A valine whose backbone is open to hydrogen bonding lies on a strand of the target, a hydroxymyristoyl-ACP dehydratase from Alistipes. The site around it includes a helix bearing both nonpolar and acidic side chains, together with neighboring loops.

The target sequence was: MPEQAAAGAAAPVRPQEDPLETNPLETNPLELIPQRPPMVLVDRFEGIDAEGVSTTGYTVEPAGLFVAGGRMSECGIIEHMAQSAAARIGWCCRAEGRPVPVGFIGAVSRLELHDLPRTGAHLRTRLRIVQEIGPLSLAEVRTEADGRPLAEGNLKIYLQS

The starting design, a 72-residue minibinder, was: MKELEDMTKEELIEEFRKAGAAASAAIREALKSGKAEEEIAKALERMRKIAEVYYEQFGEYLGSEAWEFERR

The predicted pose of the binder on its target:
């Protein structure tokens, strides 16, 4: 039974313990990001490790908005990376009891793309905030599909308050 | 030009294709030369808005027919 996302566990205030596995797995990604169907390209937030690296997941859906010919497009991959940043920010804000600010991606730089993943592929995206200057955050992002390098790049993220 | 909220399904699909083509061109340019970094972000934001309006107007999710079938 795939609907194990039964609500109710009081997980949101727990400290981060393991970076890649369980602690925030009970958190619904829709509580972390502002996007809604059909533009939801993150289905799992795995936490932030001791080095400050967050991990998000997404399984490529056959009927997904960015899927054609059985493959997710480059636009979908970058949107997934952007939503991974949104999920990290949302999680941090909720952990602090603060509202999530309005944010948007202003630029994507140093982009590398190695493949277009097939439906059913499991994406995992690691993201690190490397600098914060006022409302600007700079993030390094790397995505794998089924354990193989898929894409990487840097995001300029602007947060409004 | 019409507001997105006044468009038909077909018009919204065409606007989504145009924004997707713009995003793809910007990504190609970024991969080649490192330019067009802001254009990627702008095009994706418009695609998000179009998909949102499509659902709000018609109760259906915009699907892949607005994307890859037209690019081949």
């Amino acid at each position: 039974m795939p609907e194990q996302a039964a609500a109710g566990a009081a997980a949101p205030v727990r400290p981060q313990e393991d970076p890649l596995e369980t602690n925030p797995l009970e958190t619904n990604p829709l509580e972390l990001i502002p996007q809604r169907p059909p533009m939801v390209l993150v289905d799992r937030f795995e936490g932030i490790d001791a080095e400050g690296v967050s991990t998000t997941g997404y399984t490529v859906e056959p009927a997904g908005l960015f899927v054609a010919g059985g493959r997710m497009s480059e636009c979908g991959i970058i949107e997934h990376m952007a939503q991974s940043a949104a999920a990290r920010i949302g999680w941090c804000c909720r952990a602090e009891g603060r509202p999530v600010p309005v944010g948007f991606i202003g630029a994507v730089s140093r982009l590398e793309l190695h493949d277009l993943p097939r439906t059913g592929a499991h994406l995992r995206t690691r993201l690190r905030i490397v600098q914060e200057i006022g409302p600007l955050s700079l993030a390094e992002v790397r995505t794998e599909a089924d354990g193989r390098p898929l894409a990487e790049g840097n995001l300029k993220i602007y947060l409004q308050s | 030009m019409k507001e997105l909220e006044d468009m038909t399904k077909e018009e919204l699909i065409e606007e989504f294709r145009k924004a997707g083509a713009a995003a793809s061109a910007a990504i190609r340019e970024a991969l080649k030369s490192g330019k067009a970094e802001e254009e990627i972000a702008k095009a994706l934001e418009r695609m998000r808005k179009i998909a949102e309006v499509y659902y709000e107007q018609f109760g259906e999710y915009l699907g892949s027919e607005a994307w890859e079938f037209e690019r081949r």

All structures and binding effects described here were predicted by computation, and none is an experimental finding.

In the starting model, the binder's two helices lay against the target's helix and strand. Glu37, in the loop between them, paired its backbone with that of target Val108, while the binder's C-terminal loop reached the target loops around Pro38 and Leu65. Each round made replacements in the baseline, the best binder up to that point.

Round 1, I27V/L44R/R48F, ranked far lower than the starting design. Val27, on the first helix, lost the isoleucine's contact with target Cys75. On the second helix, Arg44 took over the salt bridge to target Glu79 from Arg48, but gave up the leucine's packing on target Ile78. The binder shifted and its backbone pairing broke, suggesting that a relocated salt bridge could not make up for lost nonpolar fit.

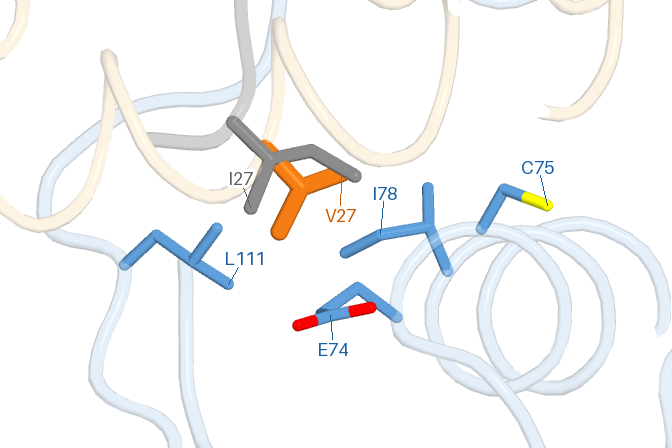
I27V is shown with the old side chain in gray, the new one in orange, and target Glu74, Cys75, Ile78 and Leu111 in blue. Dashes in these pictures mark polar contacts in a single prediction; the text follows the consensus of the predictions, so the two can differ.

In round 2, S24Y/A30D/A51S underperformed severely in silico. Binder Ser24 had hydrogen-bonded to target Glu74, Ala30 had grazed target Leu111, and Ala51 had rested on target Pro38. The variant could not be placed reliably, so crowding by the tyrosine remained only a conjecture.

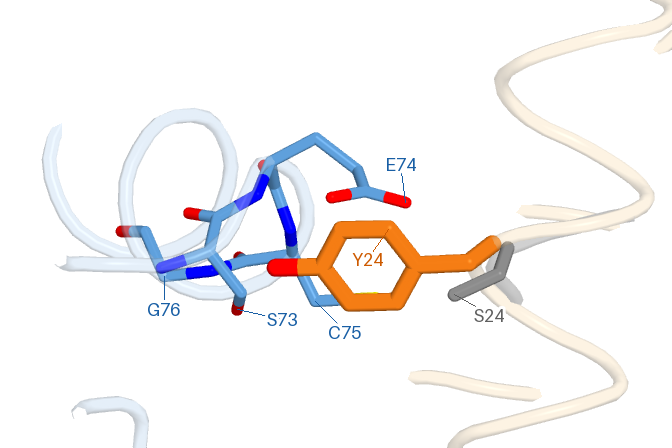
S24Y is overlaid on the earlier design's pose, beside target Ser73, Glu74 and Cys75.

Round 3, A30N/E68N, raised predicted affinity and became the baseline. Asn30, on the first helix, extended the alanine's light contact with target Leu111 back to Val108, bringing an amide near the strand's backbone. Loop position 68 let go of target Ala68, and binder Arg28 gained a salt bridge to target Glu74. Either replacement could have been responsible.

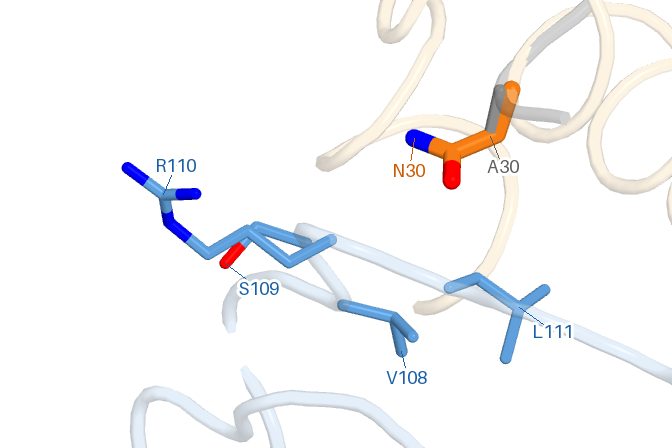
A30N is shown beside target Val108 through Leu111.

With R28K/A41G in round 4, the rank was about the same, and the baseline was kept. Lys28 only brushed target Glu74, where arginine had formed a salt bridge, and Gly41 lost most of the alanine's packing on target Ile105 and Gly106. New hydrogen bonds, from binder Ser24 to target Glu74 and binder Asn30 to the target Val108 backbone, may have compensated.

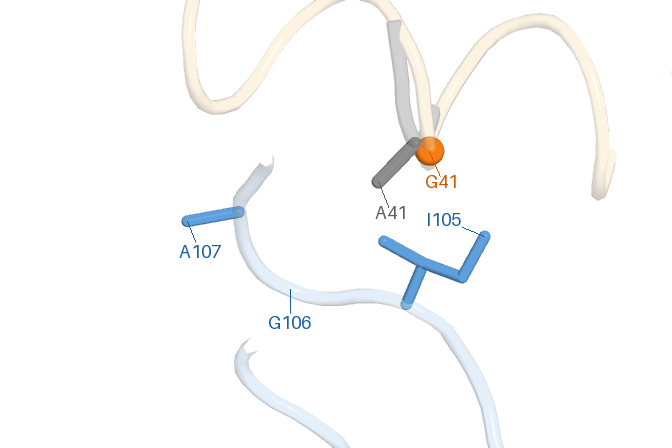
A41G is shown against target Ile105, Gly106 and Ala107.

A23S/R48Q/Y61W, in round 5, had much lower predicted affinity. Neutral Gln48 lay against target Met39 without the arginine's salt bridge to target Glu79. In the binder's C-terminal loop, Trp61 contacted target Arg36 and Pro37 instead of Pro37 and Pro38, while Ser23 on the first helix drew closer to target Cys75. The lost charge pair was a plausible cause, though it was not isolated.

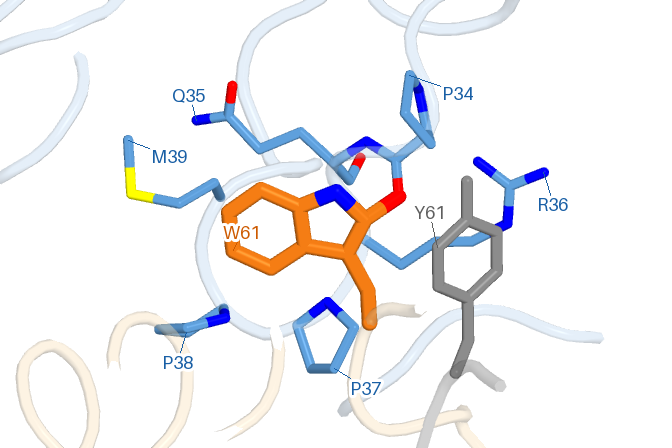
Y61W is shown along the target loop from Pro34 to Met39.

Round 6 introduced E52A/S64K/W67G, which outperformed the baseline in silico and replaced it. Whereas Ser64 had scarcely reached the target, Lys64 hydrogen-bonded to the backbone of target Pro62, Gly64 and Val67 and leaned on Ala63. A lysine amine is well suited to a loop's exposed carbonyls. Gly67 surrendered the tryptophan's broad packing, but binder Phe69 took over on target Phe66 and Cys75, and binder Phe16 reached target Met39. Position 52 made no lasting contact before or after.

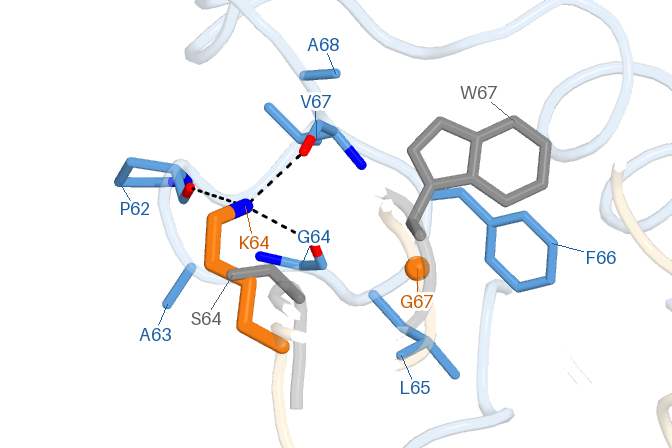
S64K and W67G are shown by the target loop from Pro62 to Ala68.

In round 7, E38L/I40Y ranked far lower. At the start of the second helix, Leu38 lost the glutamate's faint contact with the strand, while Tyr40 reached target Ile78 and hydrogen-bonded to the Val108 backbone. Binder Glu37 lost its own bond to that valine, and binder Leu44 left Ile78, so the tyrosine appeared to gain contacts at its neighbors' expense.

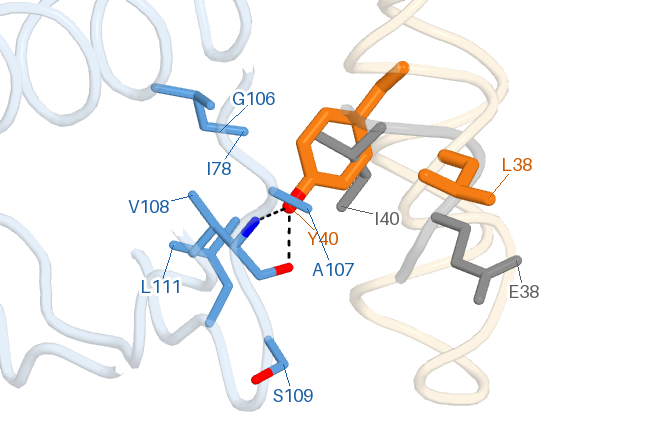
I40Y and E38L are shown with target Ile78, Gly106, Ala107 and Val108.

For F16Y/A41T in round 8, predicted affinity was much lower. Tyr16, on the first helix, kept target Leu65 but traded Met39 for Phe66. Thr41 only skimmed the strand on which alanine had sat, the binder moved, and the backbone pairing with target Val108 was lost. An added hydroxyl in a nonpolar contact, or branching close to the strand, may have disturbed the fit.

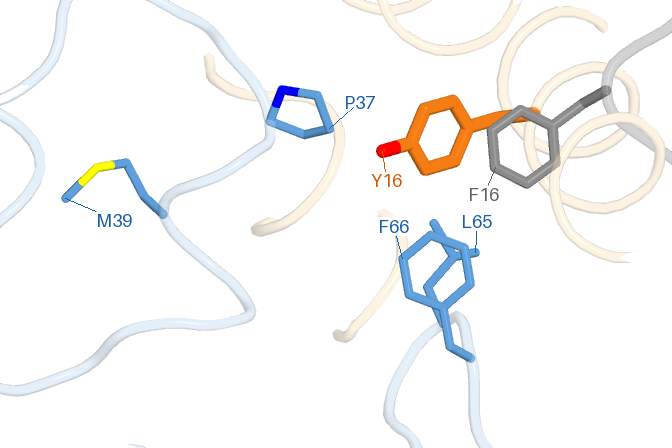
F16Y is shown among target Pro37, Met39, Leu65 and Phe66.

Round 9, L62V/K64F, underperformed by a wide margin in silico. Val62 remained peripheral, like the leucine before it. Phe64, whose ring cannot donate hydrogen bonds, lost the lysine's hold on the target loop, which seemed the likelier cause. Binder Phe69 also came off target Cys75.

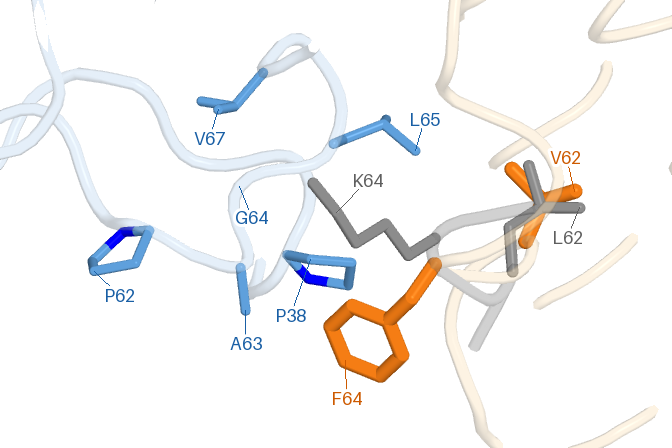
K64F and L62V are shown near target Pro38, Pro62, Leu65 and Val67.

L31F/L62Y ranked far lower in round 10. Leu31, late in the first helix, had nestled against target Leu111, Glu112 and Leu113, which the larger, more rigid phenylalanine barely met. Tyr62 gained packing on target Pro38 and Leu65, but the binder shifted and its Tyr61 left target Pro37 and Pro38. Either ring might have forced that movement.

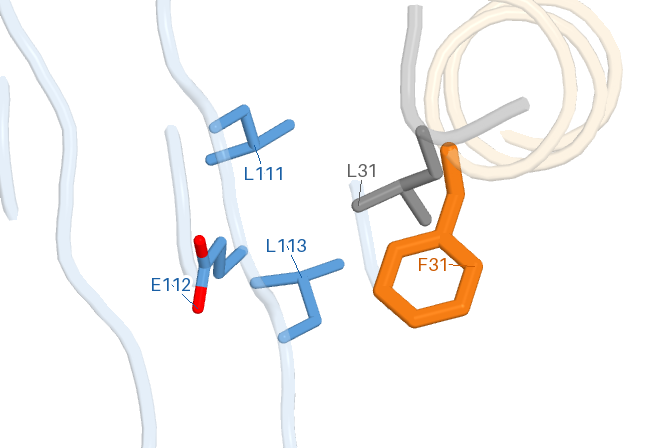
L31F is shown against target Leu111, Glu112 and Leu113.

In round 11, A41H/Y61F lowered predicted affinity. Phe61 preserved the tyrosine's contacts with the target prolines. His41 hydrogen-bonded to the backbone of target Gly106, but binder Glu37 lost both its pairing and its packing with target Val108, which pointed tentatively to the histidine.

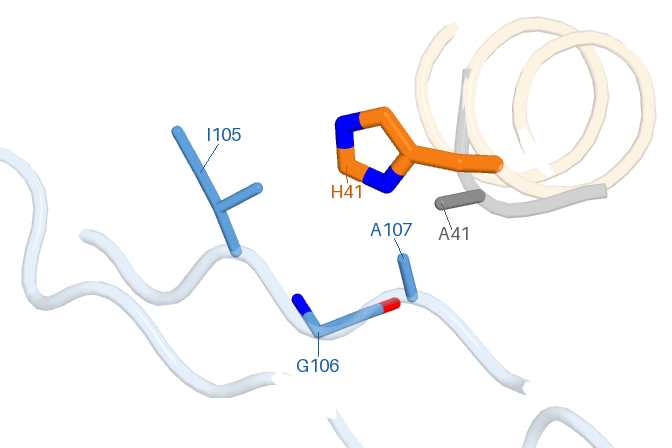
A41H is shown beside target Ile105, Gly106 and Ala107.

Round 12, E45P/K64R, ranked lower. Arg64 kept the bond to the target Pro62 backbone and the contact with Ala63, but not the bonds to Gly64 and Val67. Binder Glu45 had only grazed target Phe104, and Pro45 made no stable contact. Proline lacks the amide hydrogen needed within a helix, so it may have strained the second one.

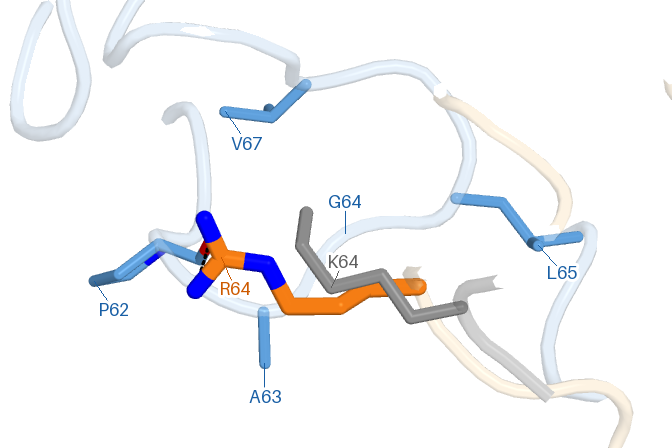
K64R is shown with target Pro62, Ala63, Gly64 and Val67.

E37W/L44V, in round 13, gave much lower predicted affinity. Trp37 lay on target Gly106 and Ala107 rather than Val108 and Ser109, and the backbone pairing vanished. The shorter Val44 touched target Ile105 in place of Ile78. Because contacts with both strand and helix changed, their costs could not be separated.

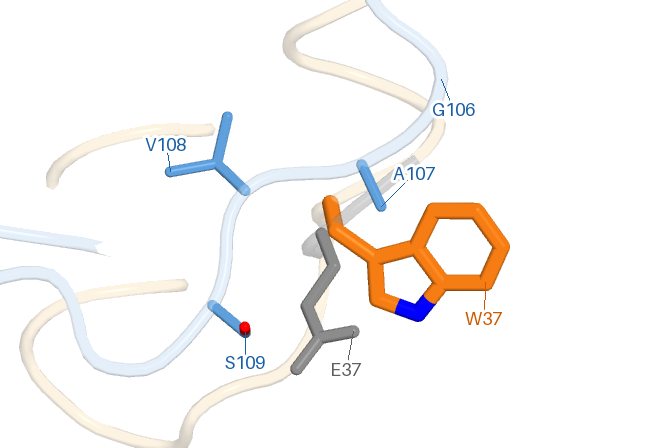
E37W is shown along target Gly106 through Ser109.

In round 14, E37T/A66L underperformed in silico. Thr37 retained the glutamate's packing and backbone pairing, so those contacts did not require an acidic side chain. Leu66 lost the alanine's slight touch on target Leu65, and nearby binder Lys64 released target Pro62, Ala63 and Val67. This suggested a disturbance of the binder's C-terminal loop.

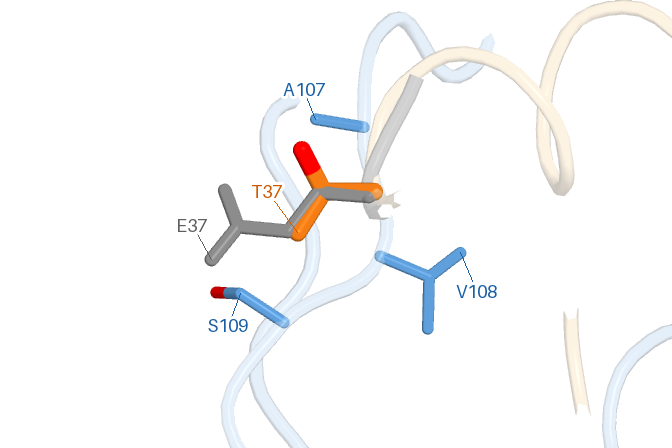
E37T is shown next to target Ala107, Val108 and Ser109.

Round 15, A21R/A41P, ranked higher and was carried forward as the baseline. Pro41 added target Ala107 to the alanine's contacts with Ile105 and Gly106. Proline is often tolerated in a helix's first turn, and here its compact ring may have fitted the strand without disrupting the backbone pairing. Position 21 stayed clear of the target, although an indirect contribution from arginine could not be excluded.

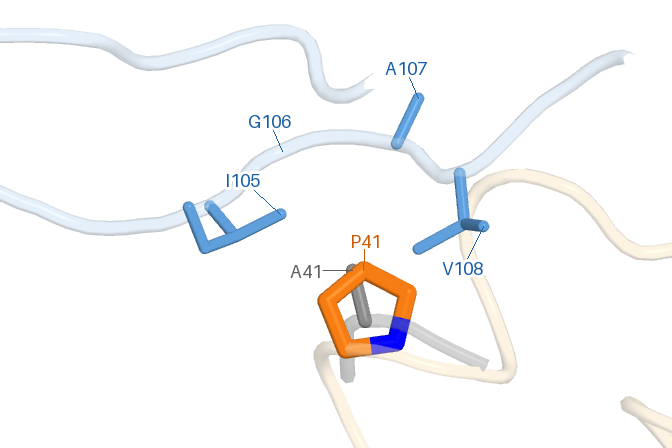
A41P is shown against target Ile105 through Val108.

With G20L/P41L in round 16, predicted affinity was lower. Leu20, on the first helix, settled on target Phe66 and Cys75, where glycine had made little contact, and binder Phe69 lost its place on that cysteine. Leu41 kept the proline's partners and added target Val108. The contacts, mostly gains, did not readily explain the decline.

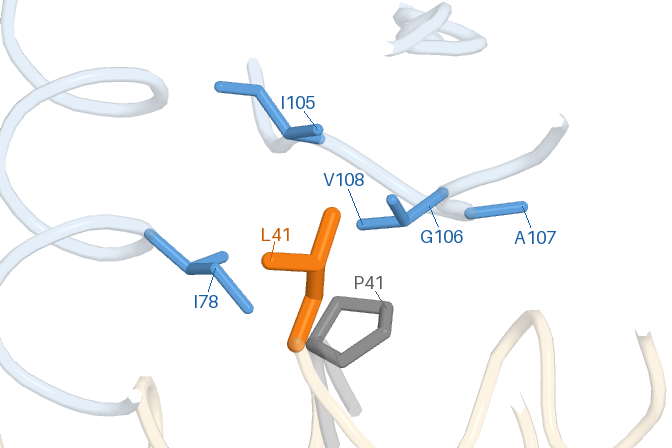
P41L is shown with target Ile78 and Ile105 through Val108.

In round 17, R28N/K64R left the rank essentially unchanged and was not adopted. Asn28 exchanged the salt bridge to target Glu74 for a hydrogen bond, and Arg64 held the target Pro62 backbone but not that of Val67. Binder Ser24 also bonded to Glu74, while the like-charged binder Glu70 moved away from it, possibly offsetting those losses.

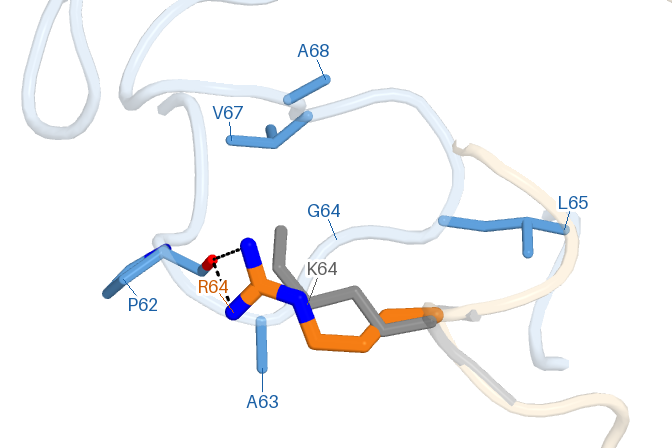
K64R is shown beside target Pro62, Ala63, Val67 and Ala68.

Round 18, F16N/K64E, ranked lower. The small, polar Asn16 lost the phenylalanine's packing on target Met39 and barely reached Leu65. Glu64, whose carboxylate cannot donate to backbone carbonyls, kept only a trace of contact with target Ala63. Both losses may have contributed.

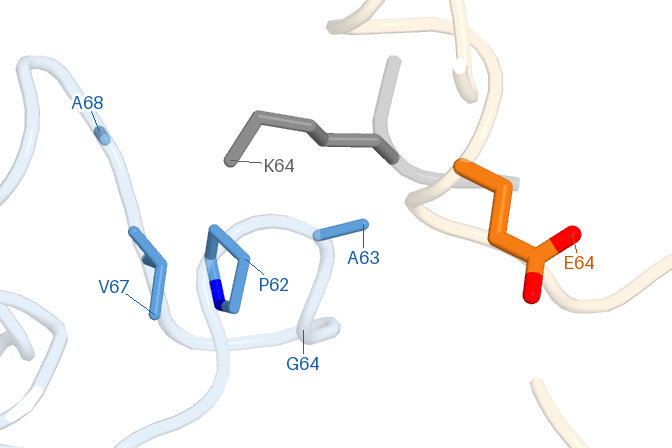
K64E is shown near target Pro62, Ala63, Gly64 and Val67.

The best design was the baseline from round 15, which carried A21R/A30N/A41P/E52A/S64K/W67G/E68N. It ranked far higher than the starting design, and its interface was predicted with confidence.

Its sequence was: MKELEDMTKEELIEEFRKAGRAASAAIRENLKSGKAEEEIPKALERMRKIAAVYYEQFGEYLGKEAGNFERR

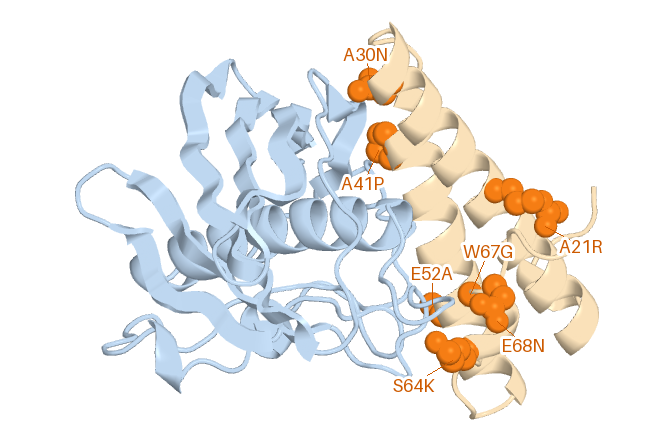
The final complex is shown with the target in pale blue, the binder in pale orange, and side chains that differ from the start as orange spheres.

Along the target strand, the predictions favored backbone pairing between binder position 37 and target Val108, and every variant seen to lose it ranked lower. Beside it they favored Asn30, which in the final model bonded to the backbones of target Val108 and Leu111, and a compact residue at binder position 41, with proline in the best design. The favored nonpolar core placed binder Ile27 and Leu44 on target Ile78, binder Ile40 on target Val108, and binder Leu31 on target Leu111 through Leu113. Binder aromatics extended it, with Phe16 on target Met39 and Leu65, Tyr61 on target Pro37 and Pro38, and Phe69 on target Cys75. Positive side chains suited binder position 48, opposite target Glu79, and position 64, against the target loop's backbone, whereas the salt bridge from binder Arg28 appeared replaceable.

Because replacements were always combined, the warnings remained inferences. The predictions disfavored binders with large rings at positions 31, 37 or 40, threonine or larger residues at 41, added polarity at 16, a charged or shortened residue at 44, proline within the second helix at 45, a neutral residue at 48, or a side chain at 64 unable to donate hydrogen bonds.